Scientist: Our target is an HTH gntR-type domain-containing protein from Pseudomonadota; the sequence we have may be just one domain of it. GntR-type proteins are typically transcription regulators that pair a DNA-binding domain with a second, ligand-sensing one.
Target sequence: MNMVTETATKESSATRGAYLKLREMILTGEIEPGFKLKIEQLRRLLDLGSSPVREALSLLTSDKLVERIDQRGFRAAPVSKANFEEILMLRCTLEDMALRASIANADAAWEERLILKHYHMNKARGGEVVTFEAAHKAFHMALLDQSGLPMLEGYCSQLYDLNIRYRYLAAGGKSYQKRSIETEHQEIMDAALGKDADNACKLLLNHYRRTGEYLSSQMDT
Starting binder, a 64-residue minibinder: MKYLKQQKNNPEFKKLVKQHEKDLKKLKEETGGDEEAVYVLKYLQKVELQKKFLTPEEIRNDNK

Backbone model:
């Protein structure tokens, strides 16, 4: 490995690190919606050169978490009720398709992965929010990951991130969490393991709509 | 587990439960009682019993 190859490898790793850190900050609201992202400030924050920071912002633009303001400027994607409702509708439509395909393709390995992700999510409950939400996403994606449709799974993962951002931004919705979310997850998993695709999808979509109706109502200002 | 309990005198059910007990004991020995492995196997064993001996409607009621 020569110096040019080693330098490029370090910059690729730096880009990945910047991407993951900025992504987390945007999803959790530490970087507020619409906030102008200045390269100089991000360089200092991340202790990185401008190239990996720009590359990370370009990747985040592709994820729809960042928008270009002009040819040189970026901002954290703004939020709106209309955008949230579109995301919710797309999630319900695409995950219905993906979950039905997953169940149709079910095998022992998929069932084991699903049960394990459910176990991890429950063990993370009550701990650090970011840790729980990562396990929560892993459970939801495990439901879909046997679909045999990698483009569909990718869209579902992207839309999940766009949706979860709204939940983070509404942090402090403590009354909504008194609903038994754990019971809903278990019911969805049991229906999926029982190959009851209609019921699994009904339960999953109701799960999303209940949360979505609450979050949408919070944006009526 | 109301509907699964109704199977307790079914010879095929009893045979499968006995096999499940053997499989779980073997897994515990092989993994040192690993919590994740035990949880996953026990869950799969429940699902297998439900699929073989219950209707979908009965499964929904047993899981409540």
């Amino acid at each position: 490995m020569n110096m040019v190859t080693e330098t490029a490898t370090k910059e690729s790793s730096a880009t990945r690190g910047a991407y993951l850190k900025l992504r987390e900050m945007i999803l959790t609201g530490e970087i507020e919606p619409g906030f102008k992202l200045k390269i100089e400030q991000l360089r200092r924050l991340l202790d990185l050169g401008s190239s990996p920071v720009r590359e990370a912002l370009s990747l985040l633009t592709s994820d729809k978490l960042v928008e270009r303001i002009d040819q040189r400027g970026f901002r954290a994607a703004p939020v709106s009720k209309a955008n949230f409702e579109e995301i919710l509708m797309l999630r319900c439509t695409l995950e219905d398709m993906a979950l039905r395909a997953s169940i149709a393709n079910a095998d022992a390995a998929w069932e084991e992965r699903l049960i394990l992700k459910h176990y991890h999510m429950n063990k993370a409950r009550g701990g650090e929010v970011v840790t729980f939400e990562a396990a929560h996403k892993a459970f939801h994606m495990a439901l879909l990951d046997q679909s045999g449709l990698p483009m569909l799974e990718g869209y579902c993962s992207q839309l999940y991130d766009l949706n979860i951002r709204y939940r983070y931004l509404a942090a402090g919705g403590k009354s909504y969490q008194k609903r038994s979310i754990e019971t809903e997850h278990q019911e969805i998993m049991d229906a999926a393991l029982g190959k009851d695709a209609d019921n699994a999808c009904k339960l999953l979509l109701n799960h999303y709509r209940r949360t979505g109706e609450y979050l949408s109502s919070q944006m009526d200002t | 587990m109301k509907y699964l309990k109704q199977q307790k005198n079914n010879p095929e059910f009893k045979k499968l439960v006995k096999q499940h007990e053997k499989d779980l004991k073997k897994l515990k020995e092989e993994t040192g009682g690993d919590e994740e492995a035990v949880y996953v196997l026990k869950y799969l064993q429940k699902v297998e019993l439900q699929k073989k001996f219950l209707t979908p409607e009965e499964i929904r009621n047993d899981n409540k």
Where on the target does the binder sit?

Colleague: Mostly on target helices, from Glu111 to Asn122 and from Gln186 to Asn199, with a loop at Lys195 and Asp196. The surface is mixed: Ile115, Leu116, Met189 and Leu193 are greasy, Tyr119 and His120 are aromatic, and Glu111, Glu112, Asp190 and Asp196 are acidic. The binder answers mainly with its helix 3, helped by helix 4. Both the structures and the binding outcomes come from model predictions, so experiments might show something different.

Scientist: Step 1 makes three changes on helix 3: glutamate 35 to alanine, tyrosine 39 to valine and lysine 51 to aspartate. Glutamate 35 hydrogen-bonds to the target's Tyr119 and pairs with its Lys123. Tyrosine 39 packs against Ile115 and Tyr119. Lysine 51 pairs with Glu111 and hydrogen-bonds to the backbone of Leu193. We are deciding which designs to keep, so is this variant predicted to bind worse than the reference?

Colleague: Yes, worse than the reference in the predictions, so the starting design stays. The modelled binder moves to another part of the target, where valine 39 rests on Ala170 and the other two new residues make only marginal contact. Aspartate 51 would put a negative charge where lysine met Glu111, which probably contributes, but the three changes can't be separated.

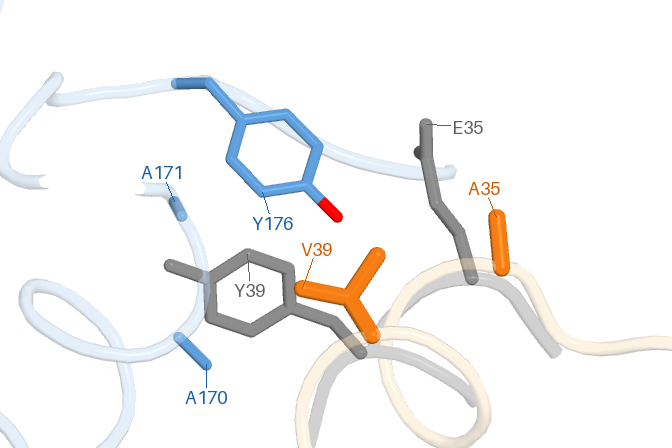
Glutamate 35 to alanine and tyrosine 39 to valine, with the old binder laid onto the new pose near Ala170, Ala171 and Tyr176; old side chains are gray, new ones orange and target residues blue. In every panel, a dashed line is a polar contact in that particular model; the description keeps to bonds found in a majority of the models.

Scientist: Step 2 changes glutamate 35 to isoleucine, glutamate 36 to asparagine and valine 47 to arginine. Glutamate 35 has the contacts you just heard. Glutamate 36 packs on Leu116, Tyr119 and His120 and hydrogen-bonds to His120, while valine 47 packs on Leu193. Is the variant predicted to be a tighter or a looser binder?

Colleague: Looser, and by a large margin in the predictions; the reference is unchanged. Isoleucine 35 only grazes Tyr119, and asparagine 36 keeps Leu116 alone. Arginine 47 does gain hydrogen bonds to the backbone of Asp190 and Leu193, but binder residues 51, 60 and 63 lose contacts. Isoleucine has no charge to offer Lys123, a likely part of the loss.

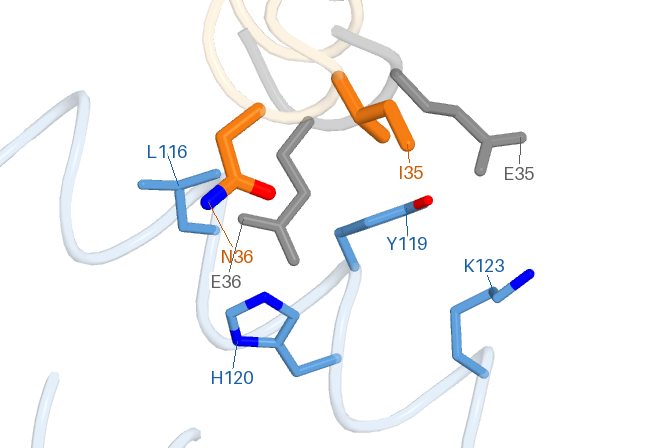
Glutamate 36 to asparagine and glutamate 35 to isoleucine, beside Leu116, Tyr119, His120 and Lys123 of the target.

Scientist: Step 3 is a single change on helix 4, asparagine 61 to glutamate. Asparagine 61 has no steady contact with the target. What is the expected affinity change?

Colleague: An increase is predicted, so glutamate 61 is carried forward in the new reference. The new residue has no steady target contact either, so the contacts don't explain the gain.

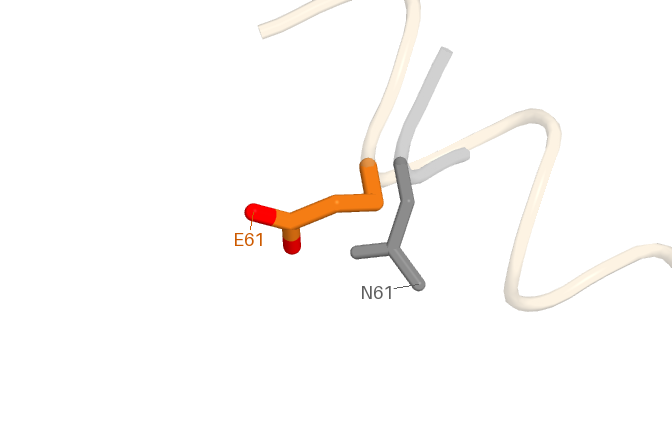
Asparagine 61 to glutamate, with no target residue close enough to be drawn.

Scientist: Step 4 changes glutamate 36 to methionine, leucine 44 to glutamate and valine 47 to isoleucine. Glutamate 36 still holds Leu116, Tyr119 and His120; leucine 44 packs on Ile115, and valine 47 on Leu193. Claim: this variant is predicted to bind better than the reference. Agree or disagree?

Colleague: Disagree; it is predicted to bind far worse, and the reference stands. The model doesn't settle on a reliable placement, so there are no new contacts to read. A charged glutamate facing greasy Ile115 is a plausible problem, though the blame can't be assigned among the three.

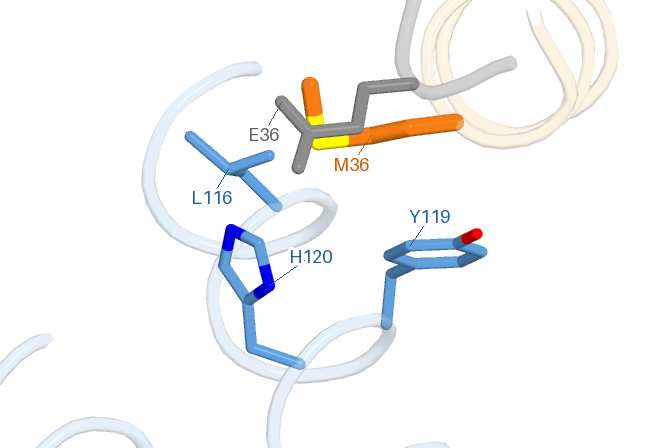
Glutamate 36 to methionine, beside Leu116, Tyr119 and His120 of the target.

Scientist: Step 5 takes one change by itself, tyrosine 39 to valine. In the reference, tyrosine 39 packs on Ile115 and Tyr119 and hydrogen-bonds to His118. Should we expect this variant to bind worse than the reference?

Colleague: Yes, far worse, according to the predictions, and tyrosine 39 stays. Valine 39 keeps Tyr119 but loses Ile115 and His118. Nearby, valine 40 loses Ile115, and lysine 51 loses both Glu111 and the Leu193 backbone. Valine is smaller and has no hydroxyl, which probably accounts for the direct losses.

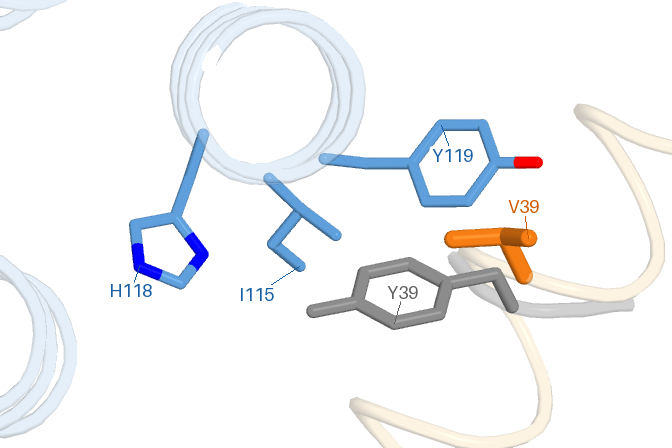
Tyrosine 39 to valine, beside Ile115, His118 and Tyr119 of the target.

Scientist: Step 6 changes glutamate 36 to aspartate, tyrosine 39 to lysine and leucine 44 to isoleucine. The old residues cover Leu116, Tyr119 and His120, then Ile115, Tyr119 and His118, then Ile115 again. Relative to the reference, is the variant predicted to be tighter or looser?

Colleague: Much looser, by prediction, so nothing is carried forward. Again the model gives no trustworthy placement. Lysine lacks tyrosine's aromatic ring, a likely handicap at 39, but the changes came together.

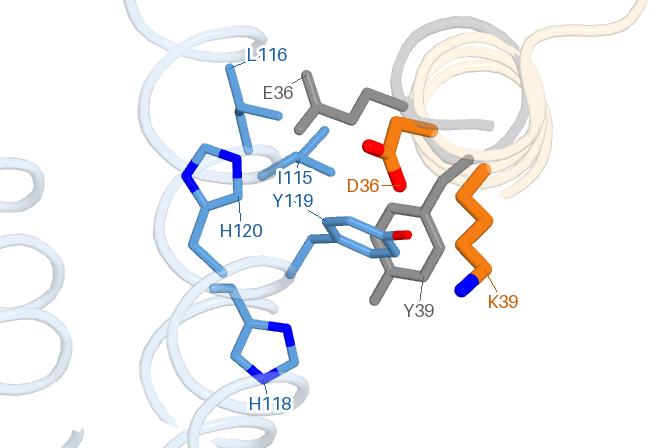
Glutamate 36 to aspartate and tyrosine 39 to lysine, with the variant laid onto the earlier design's pose, near Ile115, Leu116, His118, Tyr119 and His120.

Scientist: Step 7 is valine 40 to alanine. Valine 40, on helix 3, packs on Glu112, Ile115 and Leu116. What affinity change is expected?

Colleague: A decrease is predicted, and valine 40 stays. Alanine 40 still touches the same target residues, but it is smaller and probably covers less greasy surface. Elsewhere the contacts shift: binder residues 43, 44 and 51 gain some, while 35, 36 and 39 lose some.

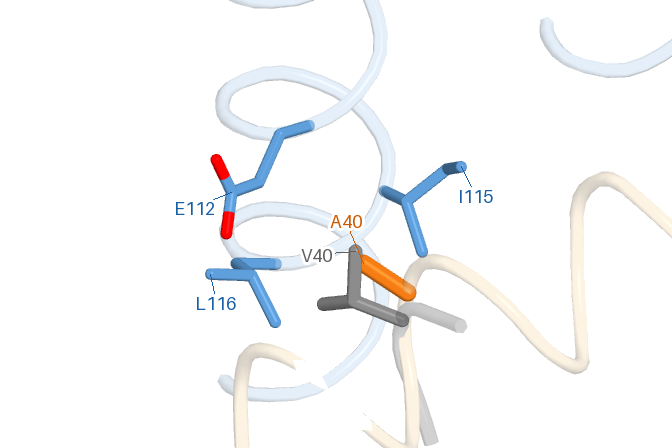
Valine 40 to alanine, beside Glu112, Ile115 and Leu116 of the target.

Scientist: Step 8 moves to helix 4, with arginine 60 to leucine. Arginine 60 forms a salt bridge with Asp196 and packs on Asn199. Claim: the variant is predicted to be the better binder. Agree or disagree?

Colleague: Disagree; the prediction is worse binding, and arginine 60 is kept. Leucine 60 just reaches Asn199, and asparagine 63 loses its packing on Asp190. Leucine carries no charge to pair with Asp196, the likely reason.

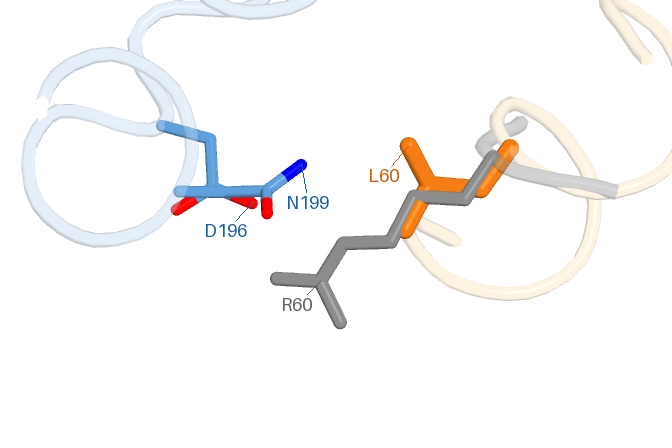
Arginine 60 to leucine, beside Asp196 and Asn199 of the target.

Scientist: Step 9 is glutamate 29 to lysine, on helix 2. Glutamate 29 has no steady target contact. Is the variant predicted to bind worse than the reference?

Colleague: No, about the same as the reference, as far as the predictions can tell, so the change isn't adopted. Lysine 29 has no steady contact either, and reversing a charge this far from the target seems to matter little.

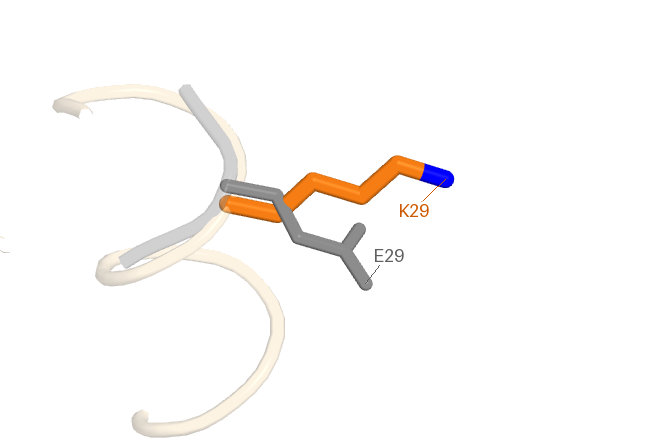
Glutamate 29 to lysine, with no target residue close enough to be drawn.

Scientist: Step 10 returns to position 60, arginine to phenylalanine. The arginine still pairs with Asp196 and packs on Asn199. Is this predicted to be tighter or looser than the reference?

Colleague: Looser, the predictions say, and the arginine stays. Phenylalanine 60 merely brushes Glu187. Asparagine 63 gains a hydrogen bond to Asp190 but loses its packing there, and tyrosine 39 and lysine 51 lose their links to His118 and Glu111. Like leucine, phenylalanine is uncharged and can't replace the salt bridge.

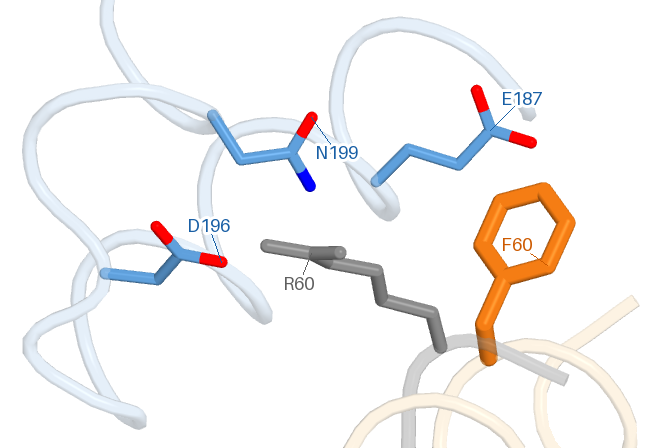
Arginine 60 to phenylalanine, beside Glu187, Asp196 and Asn199 of the target.

Scientist: Step 11 is asparagine 63 to serine, also on helix 4. Asparagine 63 packs on Asp190. What is the expected affinity change?

Colleague: An increase, by prediction, so serine 63 joins glutamate 61 in the new reference. Serine packs on Glu187 and Asp190 and hydrogen-bonds to Asp190, although lysine 51 loses its salt bridge with Glu111. A small hydroxyl side chain seems to suit this acidic spot.

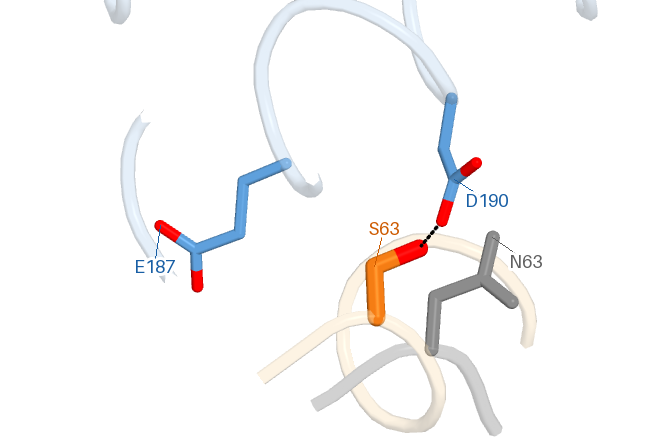
Asparagine 63 to serine, beside Glu187 and Asp190 of the target.

Scientist: Step 12 is glutamate 36 to lysine, alone. Glutamate 36 now packs on Leu116 and Tyr119 and hydrogen-bonds to His120. Claim: the variant is predicted to bind better than the reference. Agree or disagree?

Colleague: Disagree; it is predicted to bind worse, and glutamate 36 stays. Lysine 36 packs on Leu116, Tyr119 and His120, and glutamate 35 gains packing on Tyr119, but the hydrogen bond to His120 is gone. Packing alone apparently doesn't make up for that polar link.

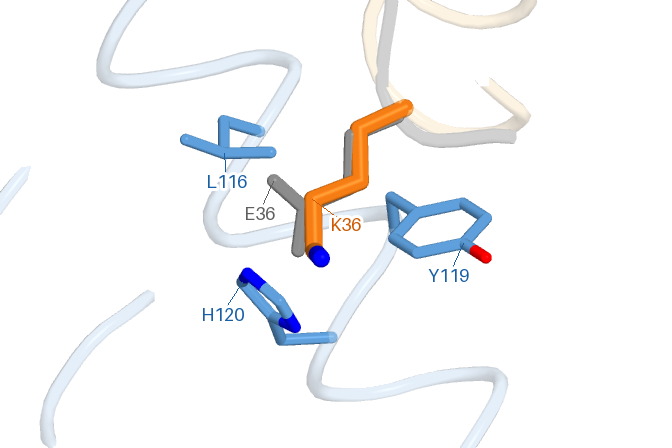
Glutamate 36 to lysine, beside Leu116, Tyr119 and His120 of the target.

Scientist: Step 13 changes glutamate 36 to leucine, tyrosine 43 to isoleucine and leucine 44 to histidine. Tyrosine 43 packs on Ile115, Met189, Asp190 and Leu193 and hydrogen-bonds to Asp190; glutamate 36 and leucine 44 hold their usual places. Should it bind worse than the reference, by prediction?

Colleague: Yes, far worse is the prediction, and the reference holds. No dependable placement emerges. Isoleucine can't make tyrosine's hydrogen bond to Asp190, which may contribute, but no single change can be blamed.

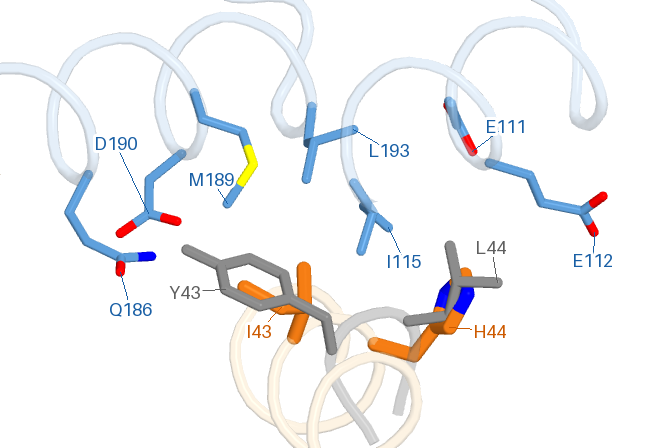
Tyrosine 43 to isoleucine and leucine 44 to histidine, near Glu111, Glu112, Ile115, Gln186, Met189, Asp190 and Leu193.

Scientist: Step 14 changes tyrosine 43 to tryptophan, arginine 60 to lysine and lysine 64 to glutamate. The first two have the contacts already described; lysine 64, in the loop at the end of the chain, lies near Thr183 and Glu187. Tighter or looser, by prediction?

Colleague: Much looser, the model predicts, so all three are dropped. Tryptophan 43 keeps the hydrogen bond to Asp190 and reaches His118 and Gln186, but loses Leu193. Lysine 60 no longer pairs with Asp196. Glutamate 64 sits close to Glu187, and that like-charge meeting is probably unfavorable, though its share is unknown.

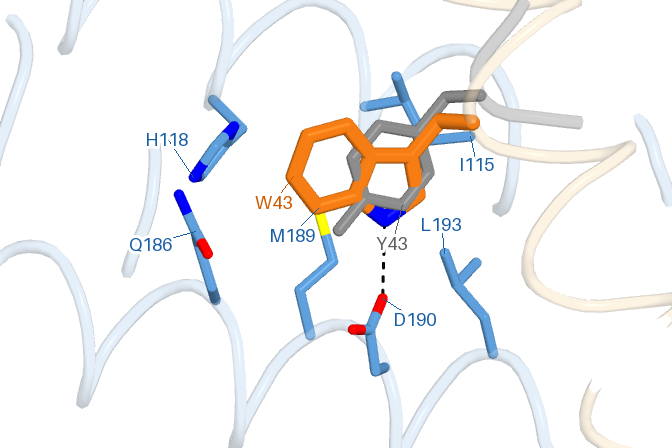
Tyrosine 43 to tryptophan, beside Ile115, His118, Gln186, Met189, Asp190 and Leu193 of the target.

Scientist: Step 15 changes glutamate 35 to proline, lysine 42 to glutamate and glutamine 50 to arginine, all on helix 3. Glutamate 35 hydrogen-bonds to Tyr119 and pairs with Lys123; the other two have no steady target contact. What affinity change is expected?

Colleague: An increase is predicted, and all three are carried forward. Proline 35 gives up the old contacts and stays only loosely near Tyr119, and glutamate 42 touches nothing steadily. Arginine 50 forms a salt bridge with Asp190, and lysine 51 regains its own with Glu111. The added charge pairing is a likely help, but the changes weren't tested apart.

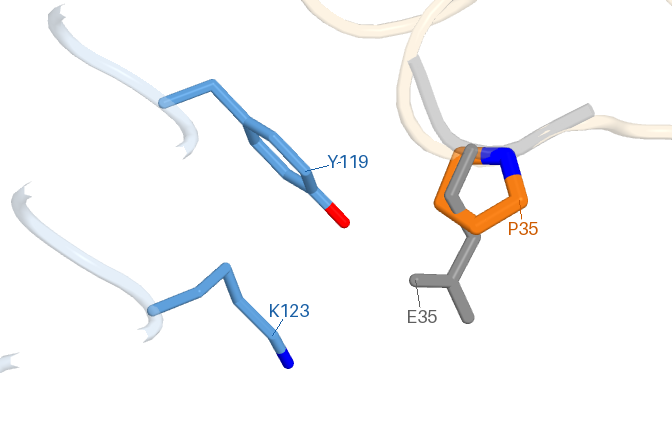
Glutamate 35 to proline, beside Tyr119 and Lys123 of the target.

Scientist: So which design is the overall best?

Colleague: The one from step 15, predicted to bind far better than the start, with a confident modelled interface. It carries proline 35, glutamate 42, arginine 50, glutamate 61 and serine 63.
Final binder: MKYLKQQKNNPEFKKLVKQHEKDLKKLKEETGGDPEAVYVLEYLQKVELRKKFLTPEEIREDSK

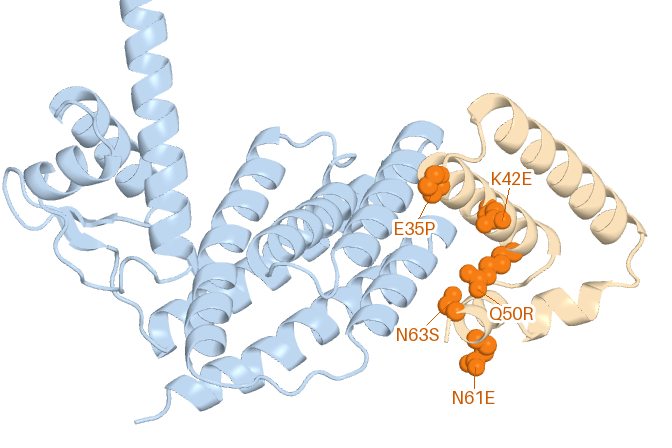
The whole final complex, target in pale blue and binder in pale orange, with the side chains that differ from the start as orange spheres.

Scientist: What does this target want from a binder?

Colleague: The predictions favor a helix 3 that covers the greasy and aromatic strip with matched side chains. Position 39 wants tyrosine; valine alone was costly. Position 40 wants valine rather than the smaller alanine. Position 36 favors glutamate, which reaches His120; lysine alone did worse, and other replacements failed only in company. Tyrosine 43, leucine 44 and valine 47 look worth keeping, but their replacements were never tested singly.

Around that strip, the target's acidic residues favor positive or hydrogen-bonding partners. Arginine 60 suits Asp196, and neither leucine nor phenylalanine replaces it. Serine 63 is favored over asparagine beside Asp190. Lysine 51 and arginine 50 fit the same pattern, with less certainty because their changes came in groups.

Scientist: And what should we avoid?

Colleague: The predictions advise against shrinking tyrosine 39 or valine 40, and against removing the charge at 60. Placing acids against the target's acidic residues looks risky, though that was seen only in combinations. Position 35 remains open: alanine and isoleucine sat in losing groups, proline in a winning one. Away from the contacts, position 29 seems indifferent, while glutamate 61 helps for reasons the contacts don't show.